The target is an EVE domain-containing protein from Pseudonocardia, or possibly one domain of it. Its binding site is made mostly of loops and helical residues, and is rich in arginine.

Target sequence: MRLTSADIGAWLFRCSPRSWADAAGDGRPVDGWCVLATYRLELISPGQPAVLWVTGSRGTRPEPGIWMAGFTTGEVDPGSGDRSPGDGAAGQKRRPRVGLRMTGLQSPVPRDRLRTDRRTERLEVLRVAHGSNPSYLTPEEKAAVEEMIGGWPHPA

Starting minibinder: MKTLKEMIEEDNLDGVWDYYYENGNDLTEEQAEEIAKVLNKHLDQEVIAIEFKGKYQLEFPRK

Structure prediction before any mutation:
């Protein structure tokens, strides 16, 4: 069954450790993220809570978990879809990009902490480590994460 | 480079997930069903194929 807006407490964007080092690991704000062009993009609207999830194995640096939080801007660039004639290279697709205003957390939330809390242990990202992009938090899961990070950050 | 069919035949879950990560909004019905079948064989999480705009993608129902 498809998700609905009622299921979405926050969007979760997946970041590899390599992408983290290249894009966000120096503390710079994140203003957008490339995603798959799934039906979930129809559910994105301005001002929804968002988090950045860094993937990886136990013991990697950075530790897997939630490292940034913020909001969607409502901007969704659909990309080129099935063709990219303006890119010059045959076969290169531009992915959709979701507009974001996210900043680094003073207190990142490790994956293991989320696994041991009944309010977050069923996160989609924990059930399916390599799955959807974006993934999501339910409203209850978002509320728990908000407690763990000490309040949801707002961009300056 | 291995094909999706070869990865499924070998139970190469990492390869199947990598393929899905790159192509998961652009699957044929057969591809989505085959991926879901192999994932359901190995995961405790239900995996289903759903249609969107004439292509297929995976969904992961909550229990």

All structures and binding effects here are computed, not measured in a laboratory. Each step makes substitutions in the template, the best binder so far.

## Step 1: P61E

Binder Pro61, in a loop, grazes target Arg127. How does P61E affect the favourability of binding?

Result: It is predicted to go down. Glu61 hydrogen-bonds to target Met1 and Arg127, but proline's rigidity may be worth more.

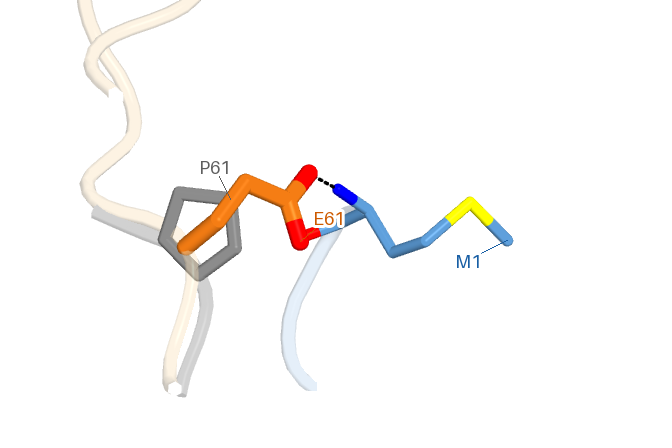
P61E beside target Met1, with the old side chain gray, the new one orange and the target blue. Here and below, any dashes link polar atoms that lie close in one sampled model; the discussion ignores those that don't recur across predictions.

## Step 2: N25I, D26Y, R62E

In the binder's loops, Asn25 rests against target Leu36 and Ala37, Asp26 pairs with target Lys93, and Arg62 contacts target Arg122, Thr138 and Glu141. Do these substitutions leave binding unchanged?

Result: No, predicted binding falls. Ile25 meets target Ala37 and Thr38, and Tyr26 meets target Arg83. Salt bridges to target Lys93, Arg95 and Glu141 disappear, probably outweighing those gains.

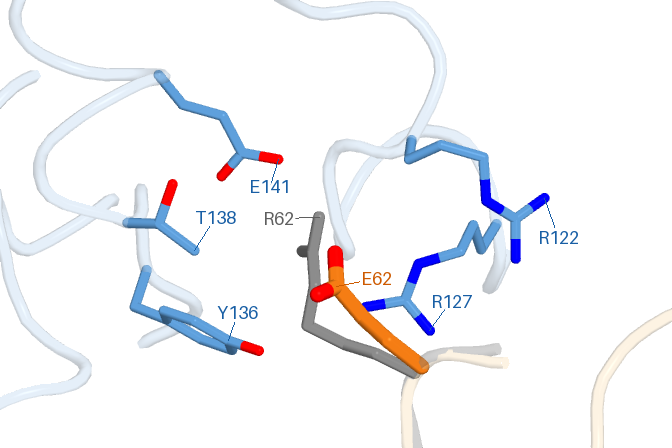
R62E with target Arg122, Arg127, Thr138 and Glu141.

## Step 3: Y21E

Binder Tyr21, in the second helix, makes a backbone hydrogen bond to target Arg95. Would passing over Y21E mean missing a better binder?

Result: Yes, it is predicted to bind better and becomes the template. Glu21 lies against target His130, and its negative charge may suit the neighbourhood of Arg95.

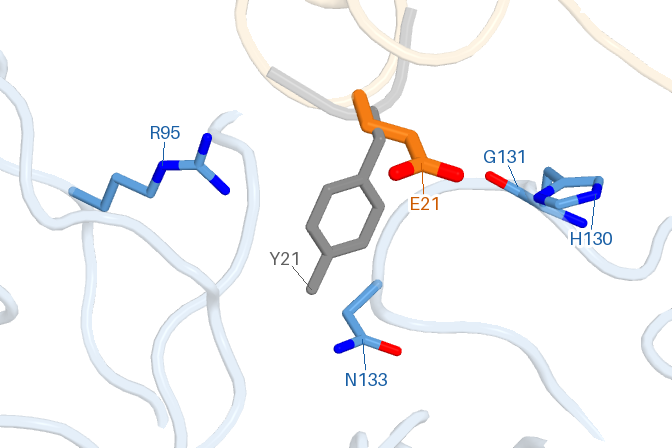
Y21E with target Arg95, His130, Gly131 and Asn133.

## Step 4: F52M, R62D, K63R

Binder Phe52, on the first strand, sits against target Thr38, Tyr39 and Glu42. Arg62 pairs with target Glu141, and Lys63 brushes target Arg122. Is this variant the better binder?

Result: No, it is predicted to be far worse, with no reliable placement on the target. Repulsion between Asp62 and target Glu141 could contribute.

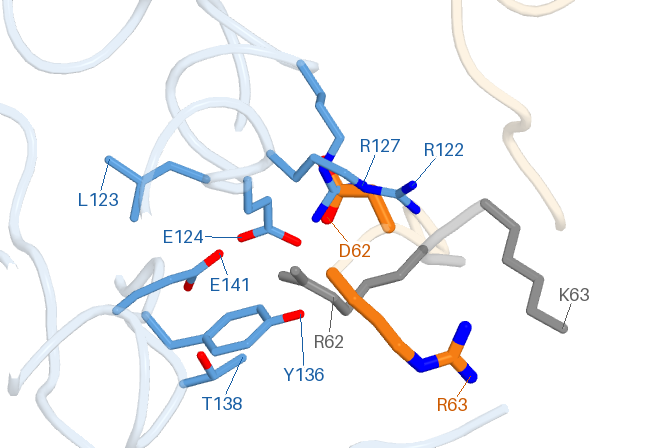
R62D and K63R laid onto the template's pose, near target Arg122, Arg127 and Glu141.

## Step 5: E21L, D26E, Q57D, K63H

Binder Glu21 touches target His130, while Asp26 and Lys63 skim target Lys93 and Arg122, respectively. Gln57, on the second strand, hydrogen-bonds to target Tyr39's backbone. How do these substitutions affect binding?

Result: Computed binding weakens. Leu21 shifts to target Gly131 and Ser132, Glu26 has no lasting partner, and His63 bonds to target Arg122. Asp57 bonds to target Thr38, perhaps being too short to reach Tyr39.

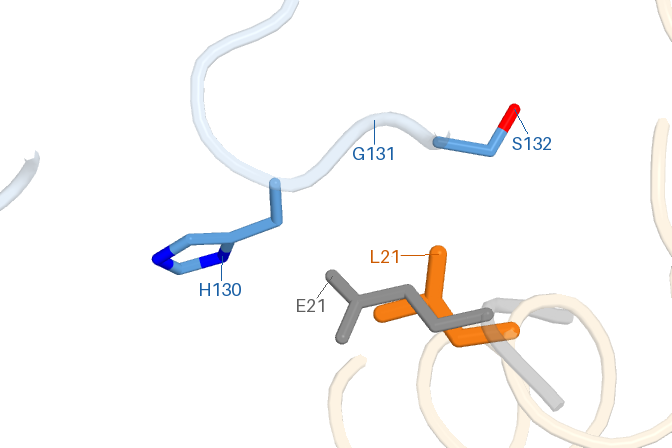
E21L with target His130, Gly131 and Ser132.

## Step 6: E21N, I50R, F60Q

Binder Glu21 meets target His130, strand residue Ile50 leans on target Tyr39, and loop residue Phe60 contacts target Arg127 and Val128. Is binding unchanged by these substitutions?

Result: No, predicted binding drops sharply, and no dependable complex emerges. Making two hydrophobic contacts polar is a plausible cause.

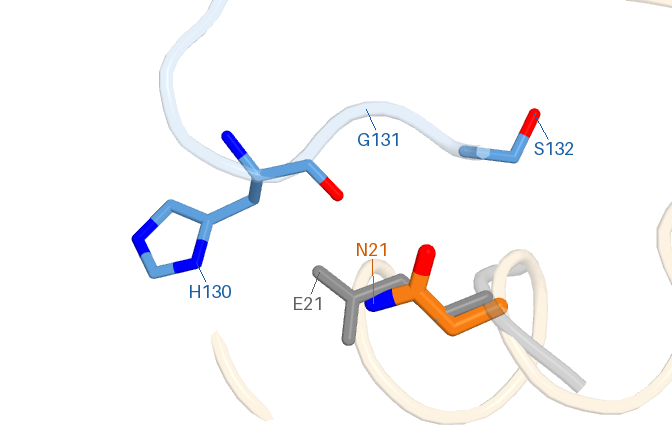
E21N laid onto the template's pose, near target His130, Gly131 and Ser132.

## Step 7: Y19F, N25G, F52H, Q57E

Binder Tyr19, in the second helix, has no steady partner, while Asn25 lies along target Leu36 to Thr38. Phe52 and Gln57 both touch target Thr38 and Tyr39. Would skipping this variant mean missing a better binder?

Result: Yes, predicted binding improves, and all four substitutions enter the template. His52 hydrogen-bonds to target Glu42, as a phenylalanine ring cannot, and Glu57 preserves glutamine's contacts. Gly25 makes only light contact, while binder Tyr20 gains target Leu36, Gly131 and Ser132. No single substitution can be credited.

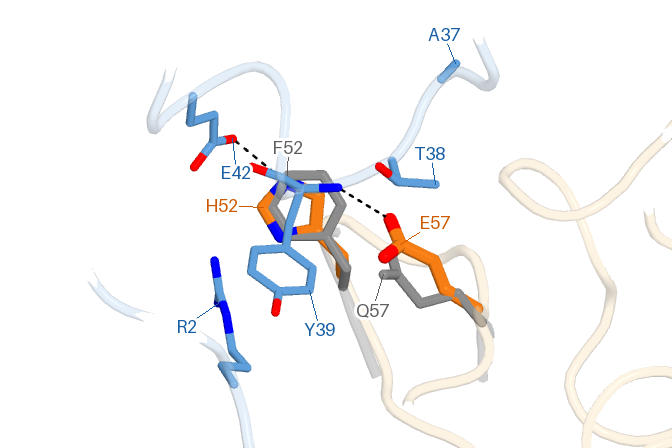
F52H and Q57E with target Arg2, Thr38, Tyr39 and Glu42.

## Step 8: N40K

Binder Asn40, in the third helix, makes no lasting target contact. Is N40K the better binder?

Result: No, it is predicted to be worse. Lys40 also lacks a partner, yet binder Tyr20 loses its new contacts. Nothing at the substituted position explains this.

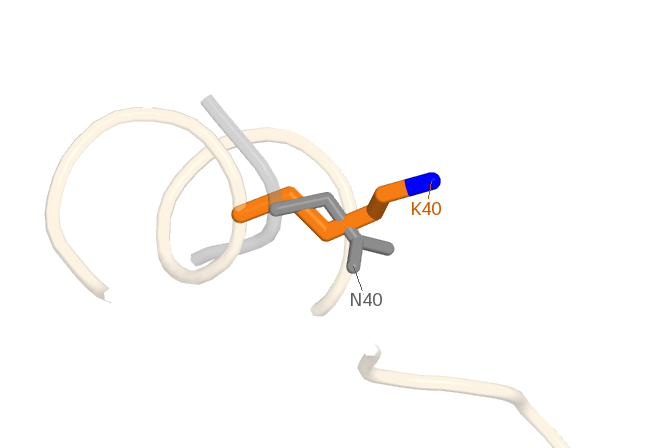
N40K, with no target residue close enough to draw.

## Step 9: W17E, E34Q, Y56W

Binder Trp17, in the second helix, covers target Val128, His130 and Gly131. Binder Glu34 (third helix) and Tyr56 (second strand) have no steady target partners. How do these substitutions affect the favourability of binding?

Result: It is predicted to go up, and this variant becomes the template. Glu17 retains only target His130, so the contacts do not explain the gain. An acidic side chain may suit this arginine-rich surface, though its effect is not isolated.

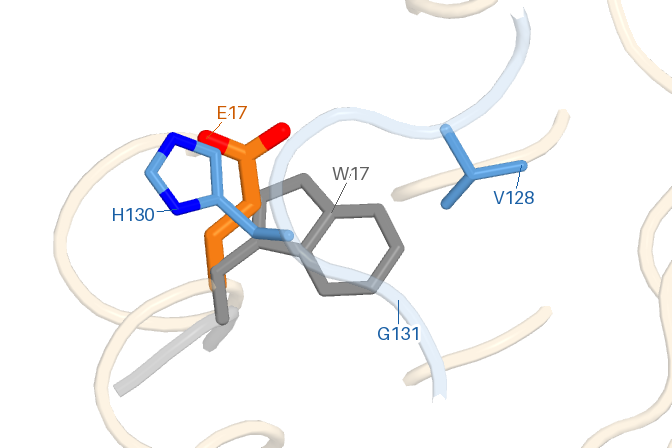
W17E with target Val128, His130 and Gly131.

## Step 10: E21F

Binder Glu21 now hydrogen-bonds to target His130 and makes a backbone bond to target Arg95. Does E21F leave binding unchanged?

Result: No, modelled binding declines. Phe21 loses both bonds and merely brushes target Leu36. As with the original tyrosine, a ring seems to suit this polar spot less than glutamate.

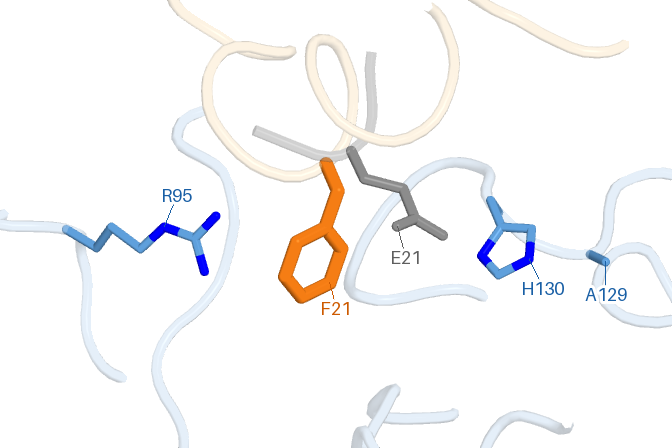
E21F with target Arg95, Ala129 and His130.

## Step 11: Y20N, N23L, H52K, E57F

Binder Tyr20 hydrogen-bonds to target Ser132, His52 to target Arg2 and Glu42, and Glu57 to target Tyr39's backbone. Helical Asn23 grazes target Leu36. Would leaving this variant out mean missing a better binder?

Result: No, predicted binding is far worse, and the bound arrangement is uncertain. Disturbing several hydrogen bonds together is a likely reason.

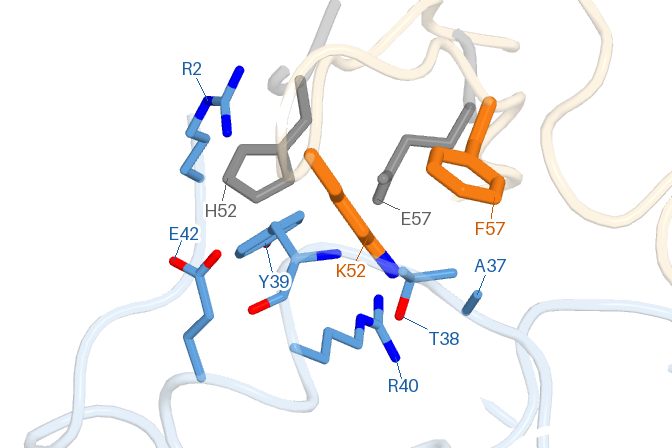
H52K and E57F laid onto the template's pose, near target Arg2, Tyr39 and Glu42.

## Step 12: E22R, E57A, P61K

Binder Glu22, in the second helix, skims target Leu36 and Arg95. Glu57 holds target Thr38 and Tyr39, and Pro61 grazes target Arg127. Is this variant the better binder?

Result: No, it is predicted to be much worse. Ala57 keeps only target Thr38, while Arg22 and Lys61 make glancing contacts. The lost bond to Tyr39 and added positive charge near target arginines may both hurt.

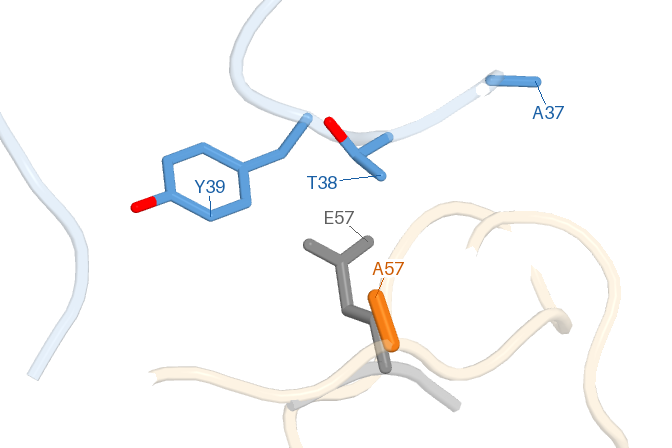
E57A with target Ala37, Thr38 and Tyr39.

## Step 13: E17L, H52I, E57Y, E59L

Binder Glu17 touches target His130. Strand residues His52, Glu57 and Glu59 gather around target Tyr39, with Glu59 also pairing with target Arg40. How does binding respond to these substitutions?

Result: Predicted binding falls steeply, leaving no trustworthy model of the complex. The more hydrophobic side chains probably cannot replace the hydrogen bonds and salt bridge.

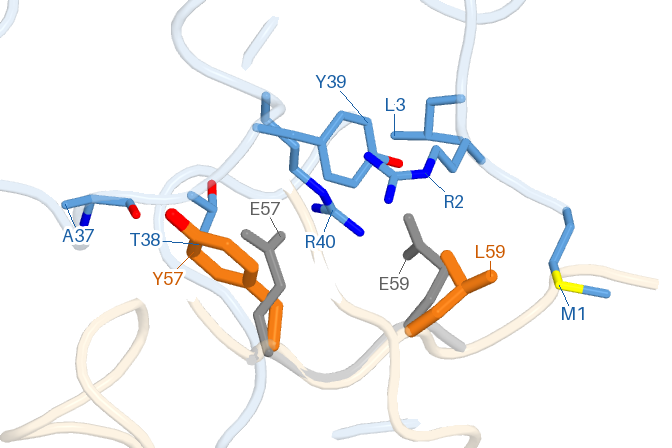
E59L and E57Y laid onto the template's pose, near target Thr38, Tyr39 and Arg40.

## Step 14: E21Q, L43F, R62K

Binder Glu21 bonds to target Arg95 and His130, loop residue Leu43 brushes target Val128, and Arg62 links target Arg122's backbone and Glu141. Do these substitutions leave binding unchanged?

Result: No, computed binding is far weaker. Gln21 bonds to the backbone of target His130 and Gly131, Phe43 skims target Arg127, and Lys62 turns to target Leu3 and Asp7. Lysine may lack the reach and hydrogen-bonding geometry of arginine, though any of the three could be responsible.

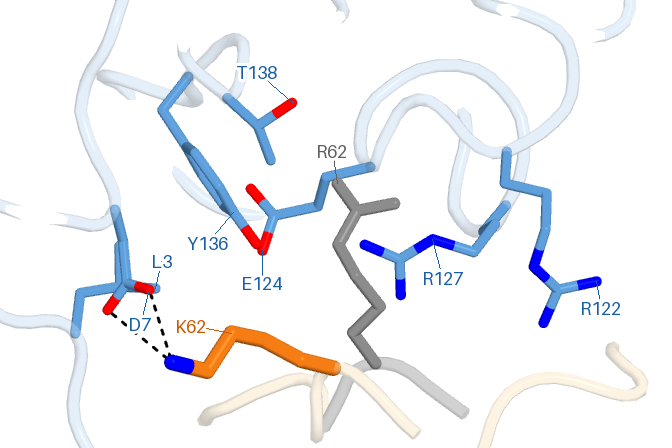
R62K with target Leu3, Asp7, Arg122 and Arg127.

## Step 15: P61D

Binder Pro61 still makes only light contact with target Arg127. Would omitting P61D mean missing a better binder?

Result: No, predicted binding declines greatly. Asp61 gains a backbone bond to target Arg127, but binder Phe60 loses its own, and binder Tyr20 loses its bond to target Ser132. Every replacement tried here fares worse, suggesting that proline shapes this loop.

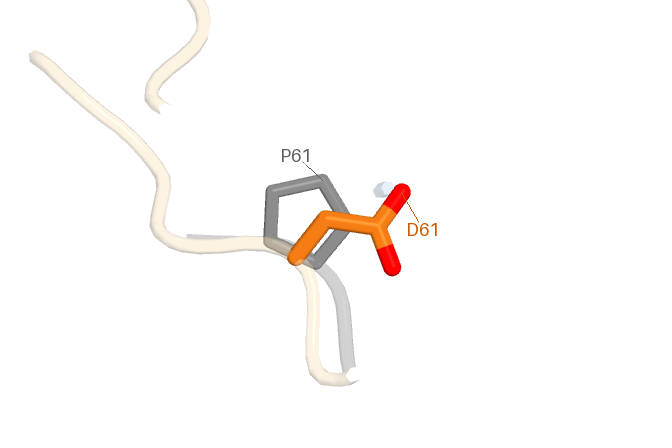
P61D, with no target residue close enough to draw.

## Step 16: E17T, Y20T, Q45I, F60K

Binder Glu17 and Tyr20 line target His130 to Ser132. Loop residues Gln45 and Phe60 each hydrogen-bond to target Arg127 and press against target Val128. Is this variant the better binder?

Result: No, it is predicted to be far worse and cannot be placed with confidence. Losing two aromatic contacts and putting lysine near target Arg127 may contribute.

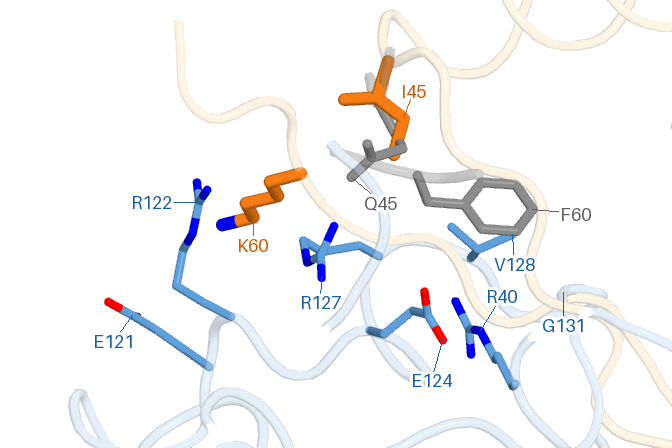
F60K and Q45I laid onto the template's pose, near target Arg127, Val128 and Gly131.

## What does this target want from a binder?

The best design comes from step 9 and carries W17E, Y19F, Y21E, N25G, E34Q, F52H, Y56W and Q57E. It is predicted to bind far better than the start, with a confidently modelled interface.

Final sequence: MKTLKEMIEEDNLDGVEDFYEENGGDLTEEQAEQIAKVLNKHLDQEVIAIEHKGKWELEFPRK

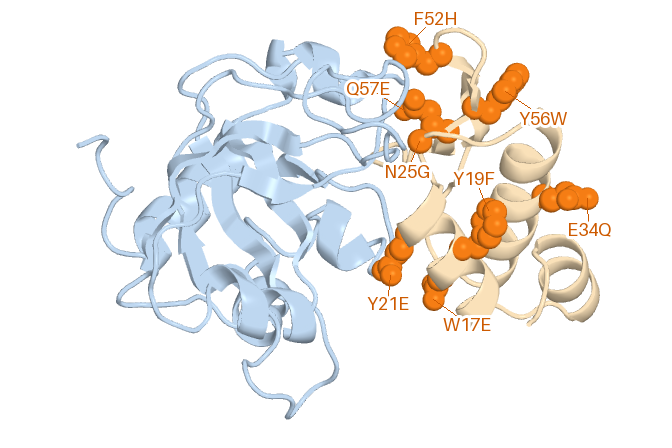
The final complex, with the target pale blue, the binder pale orange and side chains that differ from the start as orange spheres.

On the binder's strands, the predictions favour hydrophobic Ile50 and hydrogen-bonding His52, Glu57 and Glu59 around target Tyr39. Binder Lys53 and Glu59 add salt bridges to target Glu42 and Arg40, respectively.

Along target Arg127 to Ser132, they favour acidic Glu17 and Glu21, polar Gln45, and aromatic Tyr20 and Phe60. Near the binder's end, they favour Pro61 followed by Arg62, which pairs with target Glu141. Among these preferences, only Glu21 and Pro61 are supported by single substitutions.

The predictions argue against a ring at binder position 21, lysine at 40 and replacing Pro61. More tentatively, they discourage replacing Arg62, making Ile50 or Phe60 polar, and stripping the strands of their hydrogen-bonding side chains.